Interviewer: Which surface of the target does the binder cover?

Designer: The target is a bacterial FCP1 homology domain-containing protein, and the binder, a nanobody, covers a patch formed mostly by its C-terminal portion. Strands, helices and loops there present hydrophobic side chains among polar and charged ones. The structures and binding effects we discuss all come from prediction, and none from measurement.

Interviewer: Here are the sequences, each numbered sequentially, with no antibody numbering scheme.

Target: MNIYLDIDGVILANDIQEAKHSKEFIKYLTDNHNVYWLTTHCKGDAEYTVNFVSRYFDPETIELLKKIKPTNWDTLKTEAIDFDKPFLWFDDQLFDSEKDELDCRNLLDSWIEIDLSKNVDQLKDLIENFPSKSNG

Starting nanobody: QVQLVESGGGLVQPGGSLRLSCVDSRSSSRILMANWYRQAPGKERELVAALFVPGLENYADSVKGRFTISRDNAKNTVYLQMRDLKPEDTAVYYCNLIYLPGLERAPWGQGTQVTVSS

Predicted structure:
Amino acid sequence: MNIYLDIDGVILANDIQEAKHSKEFIKYLTDNHNVYWLTTHCKGDAEYTVNFVSRYFDPETIELLKKIKPTNWDTLKTEAIDFDKPFLWFDDQLFDSEKDELDCRNLLDSWIEIDLSKNVDQLKDLIENFPSKSNG
Amino acid sequence: QVQLVESGGGLVQPGGSLRLSCVDSRSSSRILMANWYRQAPGKERELVAALFVPGLENYADSVKGRFTISRDNAKNTVYLQMRDLKPEDTAVYYCNLIYLPGLERAPWGQGTQVTVSS
């Protein structure tokens, strides 16, 4: 499955530290899915993105982050999504126009809202609620 | 007090069909996961079907190919379509919803009785 992953508010808490359970979450995603950066910190250059976040993560997690593929988009993150394939989008906030783009395609459920201020353990809870295996 | 409302149960002959519905009128939160459980007399409650997102469904082996879980976002309603019903499907059926972002679980509803008898 294609996974689109934001940084701020998702794997970084409060813009200053690694989110709780982020290593386990990143490892799960990269081991089982096709993971893409979908973030203001990635405009086509995944090496830049990893260098940008490296100060917040331990070395083992940085090696996992290097497996994440870049995207390039201009105005809206929806520009980088392949809508012809099943996907999930982990993000704490979407613009109304991005929500509208998903909703008009009947794909709003593909956005998994992250709010670590409401559930500090959310990344772990998501791993535990993922189906253990998907063949499709 | 507001809670989940399951409906659509009833008495049906073997081989028949029913569609169960589940609504939570209290919540405007987005559903992460929807589940259907059932409990027959003298047995423990068991998971029947789970829906995470479109395309990620899971079913108990006893109902695979006969039951389909789905969601209608416009109506904020979760369904269980049951086909080819058998006497062993007789139970009270319960809906369970998990919401984003906090992964809060909705309180259990009263359930809906499904009775399959010849």

What does F52Y do, in the binder's CDR2?

Designer: Predicted affinity is essentially unchanged. F52 rests against the target's F130 and P131. Tyrosine keeps those contacts and reaches N129, but the binder's M33 loses touch with that same residue, so the changes may cancel. The starting design remains the baseline.

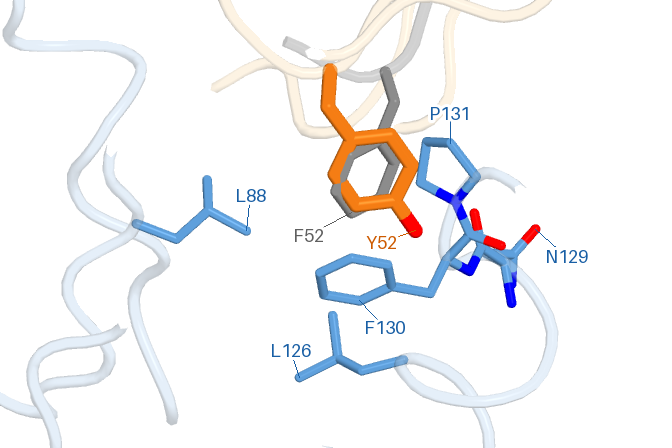
F52Y beside target N129, F130 and P131, with the old side chain gray, the new one orange and target residues blue. In every panel, a dashed line is a polar contact in that particular model; the text counts only contacts that most of the models share.

Interviewer: What about R30W, in CDR1?

Designer: Computed binding goes down. R30 hydrogen-bonds to the target backbone at L108 and W111 and lies against the W111 side chain. With tryptophan, no reliable binding arrangement emerges. A rigid ring probably cannot replace arginine's long reach and spread of hydrogen-bond donors.

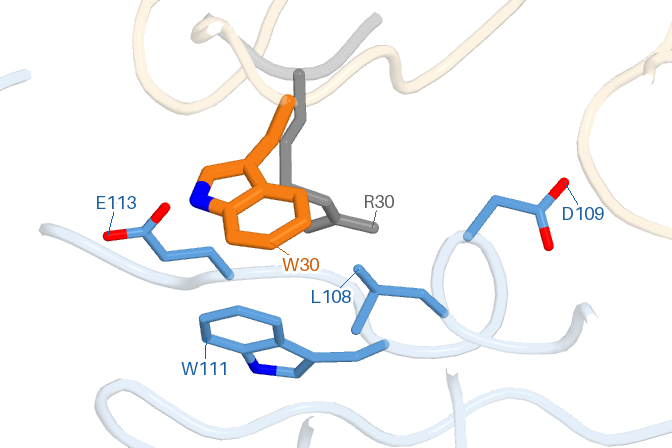
R30W with target L108, D109 and W111.

Interviewer: And R30P?

Designer: That is predicted to be harmful, again without a trustworthy model of the complex. Proline cannot donate hydrogen bonds to the target's L108 or W111, and it constrains the loop. Both replacements remove arginine's guanidinium group, which suggests that it anchors CDR1. R30 stays.

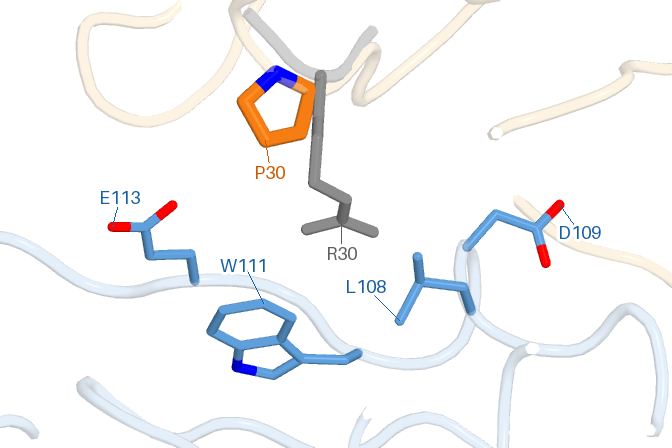
R30P with target L108, D109 and W111.

Interviewer: How does V53F fare, in CDR2?

Designer: It is predicted to be harmless, but brings no gain. Valine sits against the target's L88, whereas phenylalanine only grazes L88, D109 and I112. The binder's L32 also loses contact with target L126. The ring apparently finds no snug place, and valine is kept.

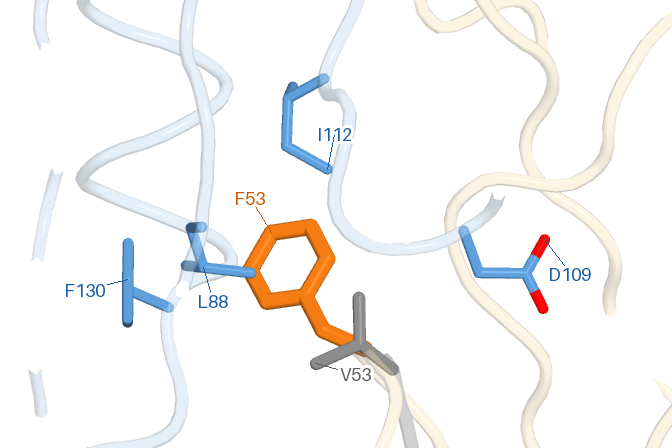
V53F near target L88, D109 and I112.

Interviewer: What happens with L32I, in CDR1?

Designer: Computed binding holds about level. Leucine bridges the target's I112 and L126, while isoleucine reaches only I112, and the binder's R30 no longer leans on target W111. Those losses carry no clear predicted cost in this design. The baseline keeps leucine.

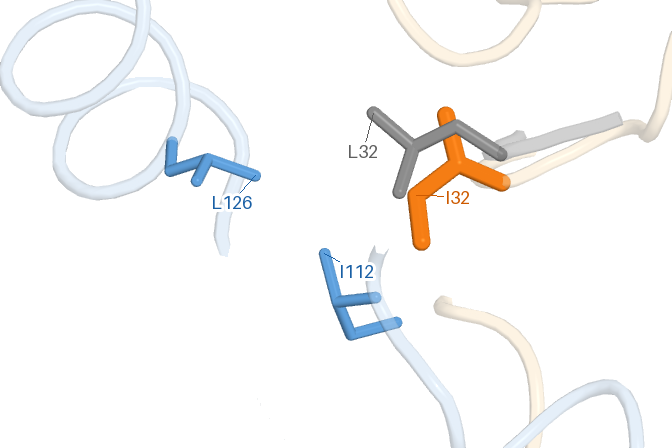
L32I with target I112 and L126.

Interviewer: Moving to CDR3, what does L103Y do?

Designer: This design is expected to be a weaker binder. L103 lies along the target helix bearing Q122 and D125. With tyrosine, the nanobody's placement becomes uncertain, so I cannot describe new contacts. A broad, stiff ring may be hard to fit against that helix.

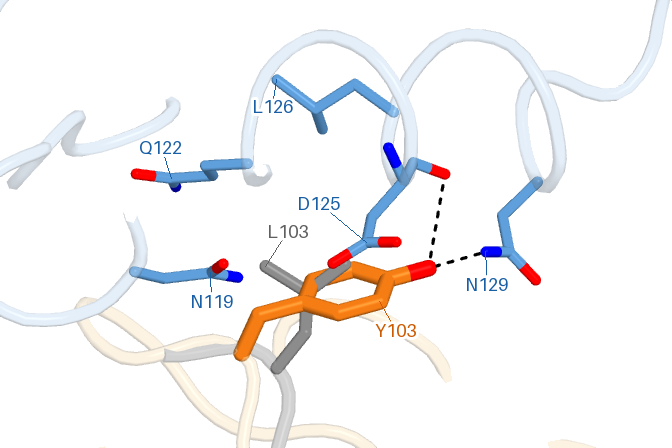
L103Y near target Q122, D125 and L126.

Interviewer: And next door, G102P?

Designer: Predicted affinity is lower. The backbone of G102 hydrogen-bonds to the target's N119, and the proline design yields no dependable complex. Proline lacks an amide hydrogen and restricts backbone angles, either of which could disrupt that bond. Neither CDR3 mutation is retained.

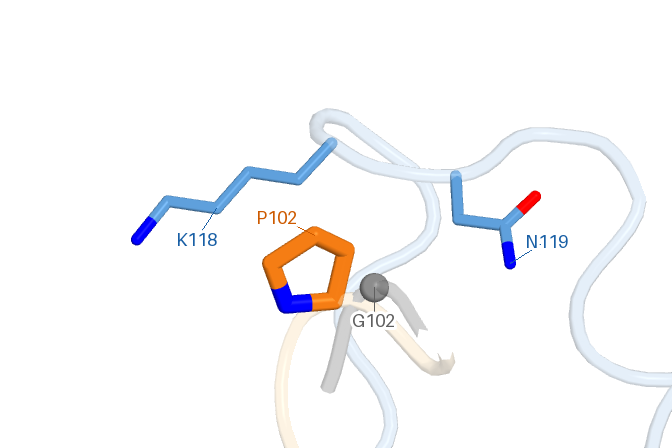
G102P beside target K118 and N119.

Interviewer: What does F52W do?

Designer: Computed binding goes up. Tryptophan keeps phenylalanine's contacts with the target's F130 and P131, extends to L88, L126 and N129, and hydrogen-bonds to the N129 backbone. Its larger ring system seems to fill this hydrophobic patch, while its NH supplies a donor that phenylalanine lacks. This design becomes the baseline.

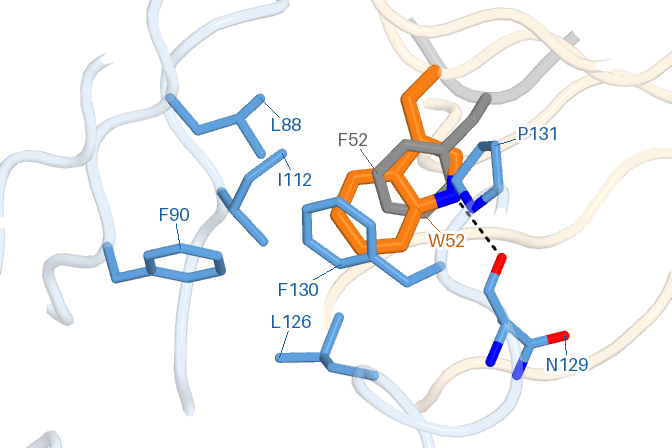
F52W among target L88, L126, N129, F130 and P131.

Interviewer: With W52 in place, how does L32Y fare?

Designer: It is predicted to be damaging. Tyrosine preserves leucine's contacts with the target's I112 and L126 and adds a hydrogen bond to the N129 backbone. But the binder's W52 stops nestling against L126 and N129, and its L56 loses target F130. I infer that the rings compete for space, outweighing the new bond. Leucine stays.

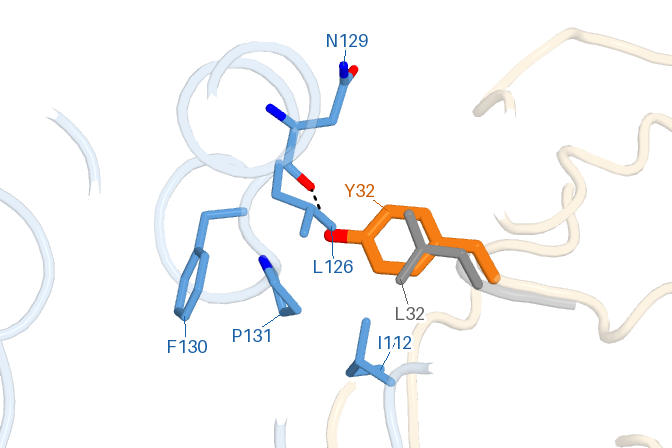
L32Y with target I112, L126 and N129.

Interviewer: What about L103M?

Designer: The result is expected to be a stronger binder. In this baseline leucine touches the target's Q122, D125 and L126, and methionine touches the same residues, so the contacts alone do not explain the gain. Its flexible, unbranched chain may follow the helix more closely. M103 joins W52 in the baseline.

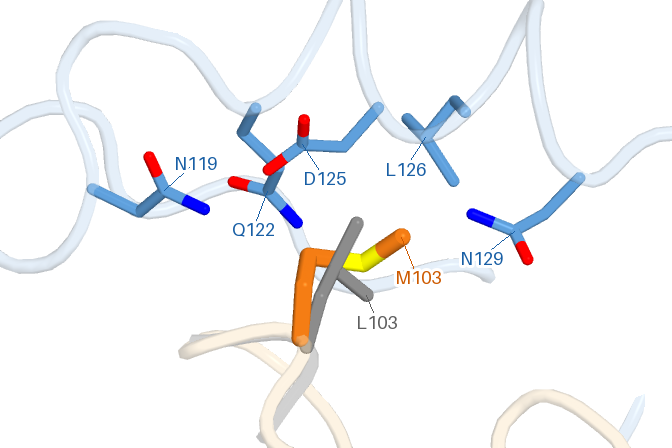
L103M along target Q122, D125 and L126.

Interviewer: What does L32I do in this background?

Designer: Predicted affinity is much lower. As before, isoleucine keeps the target's I112 and misses L126. Now, though, the binder's W52 loses its contact with L88 and its hydrogen bond to N129, and framework residue R71 fits less closely against target D109. Leucine's shape probably helps seat the tryptophan, so it is kept. A mutation tolerated in one design can be costly once its neighbors change.

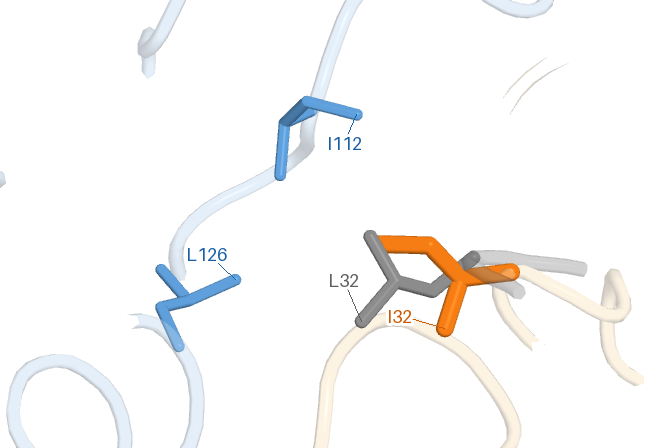
L32I with target I112 and L126.

Interviewer: And W52E?

Designer: Computed binding goes down sharply. Glutamate touches only the target's P131, giving up L88, L126, N129 and F130 along with the backbone hydrogen bond. The binder's L56 also loses F130. A smaller, charged side chain likely leaves the hydrophobic patch uncovered and is costly to strip of water. Tryptophan stays.

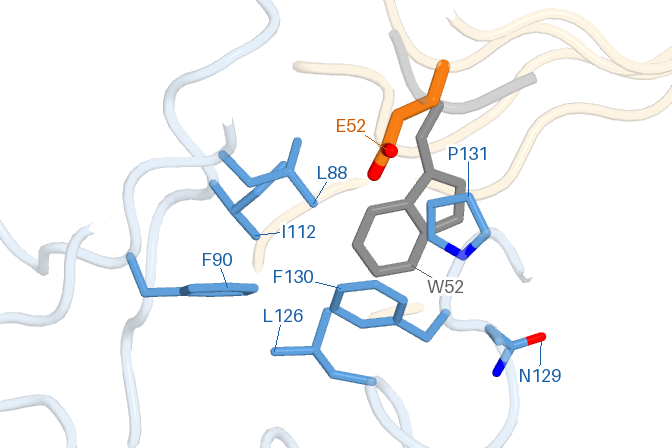
W52E among target L88, L126, N129, F130 and P131.

Interviewer: How does M103Y compare with the baseline?

Designer: It is expected to be a far weaker binder. Methionine lies along the target's Q122, D125 and L126, while tyrosine again leaves no credible model of the bound state. Together with L103Y, this suggests that the helix suits an aliphatic chain better than this ring. Methionine stays.

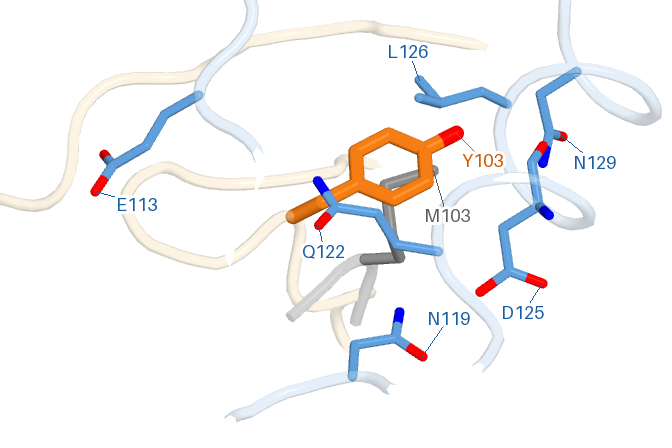
M103Y near target Q122, D125 and L126.

Interviewer: What is the effect of L32F?

Designer: It is predicted to be harmful. Phenylalanine retains the target's L126 and reaches N129, but lets go of I112. Leucine seems the right size to span I112 and L126 without crowding the binder's W52, and it remains.

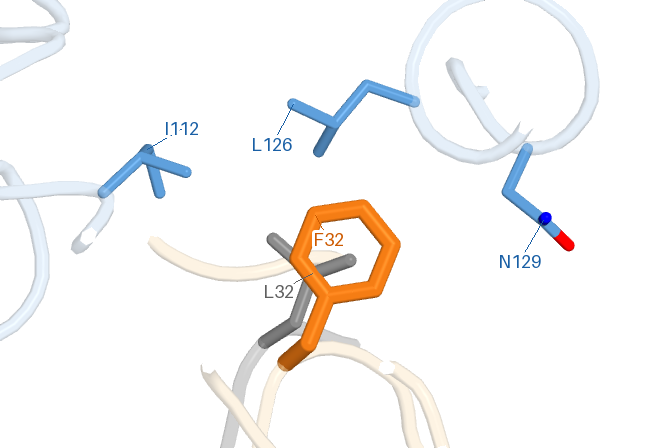
L32F with target I112, L126 and N129.

Interviewer: What about A50I, in CDR2?

Designer: It is predicted to be tolerated, with no real change in binding. Alanine has no consistent contact with the target, while isoleucine reaches P131. The binder's W52 and L56 already touch that proline, so more coverage may add little. The baseline keeps alanine.

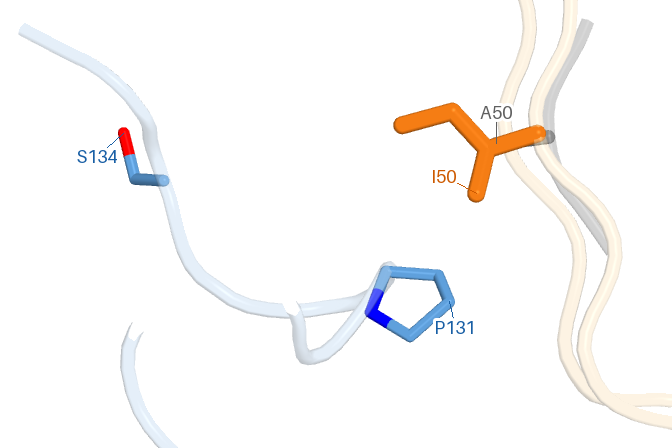
A50I near target P131 and S134.

Interviewer: What does G102T do?

Designer: Predicted affinity is higher. Threonine keeps glycine's backbone hydrogen bond to the target's N119 and gains no new partner, so the contacts leave the improvement unexplained. It may steady the loop while, unlike proline, retaining an amide hydrogen. T102 enters the baseline.

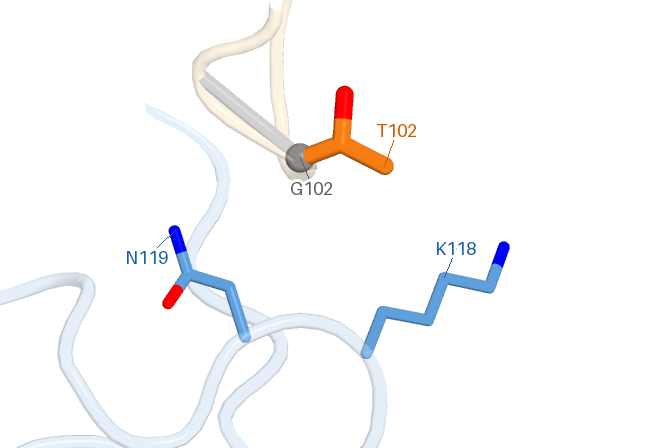
G102T beside target K118 and N119.

Interviewer: And L56F, in CDR2?

Designer: Computed binding goes down. Leucine touches the target's M1, F130 and P131, and phenylalanine keeps these while adding H33 and L88. The contacts do not account for the decline, though the ring may fit awkwardly. Touching more of the target does not guarantee a better prediction, and leucine stays.

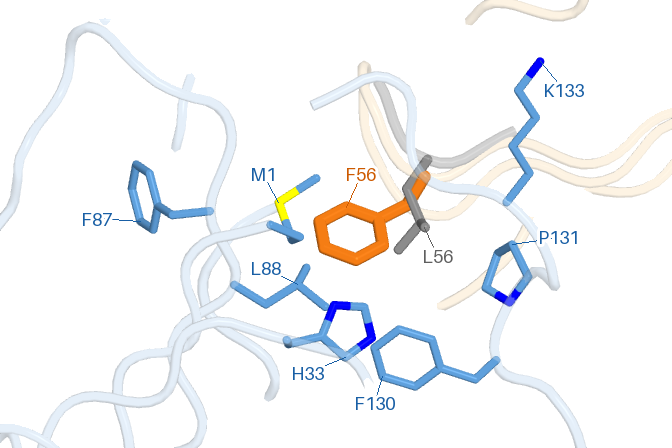
L56F among target M1, H33, L88, F130 and P131.

Interviewer: Which design comes out best overall?

Designer: The one carrying F52W/G102T/L103M. It is expected to be a much stronger binder than the starting nanobody, and its interface is modelled with confidence.

Its sequence: QVQLVESGGGLVQPGGSLRLSCVDSRSSSRILMANWYRQAPGKERELVAALWVPGLENYADSVKGRFTISRDNAKNTVYLQMRDLKPEDTAVYYCNLIYLPTMERAPWGQGTQVTVSS

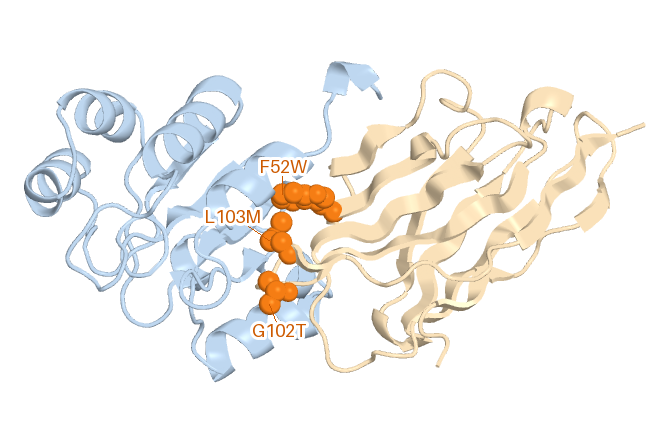
The final complex, with the target pale blue, the binder pale orange and the F52W/G102T/L103M side chains as orange spheres.

Interviewer: So what does this target want from a binder?

Designer: The predictions favor tryptophan at binder position 52, covering the target's L88, L126, F130 and P131 and hydrogen-bonding to the N129 backbone. Beside it they favor leucine at 32, bridging target I112 and L126, and leucine over phenylalanine at 56. In CDR3 they prefer flexible methionine at 103 along the Q122 helix, and threonine at 102 with its backbone bond to N119 intact.

They also favor arginine at 30, bonded to the target backbone at L108 and W111. The binder's R71 forms a salt bridge with target D109 and its N73 adds a hydrogen bond there, though neither position is varied.

The predictions argue against glutamate at 52, proline at 30 or 102, tryptophan at 30, tyrosine at 103, and isoleucine or an aromatic ring at 32 once W52 is present. Extra bulk at 50 or 53 brings no computed benefit.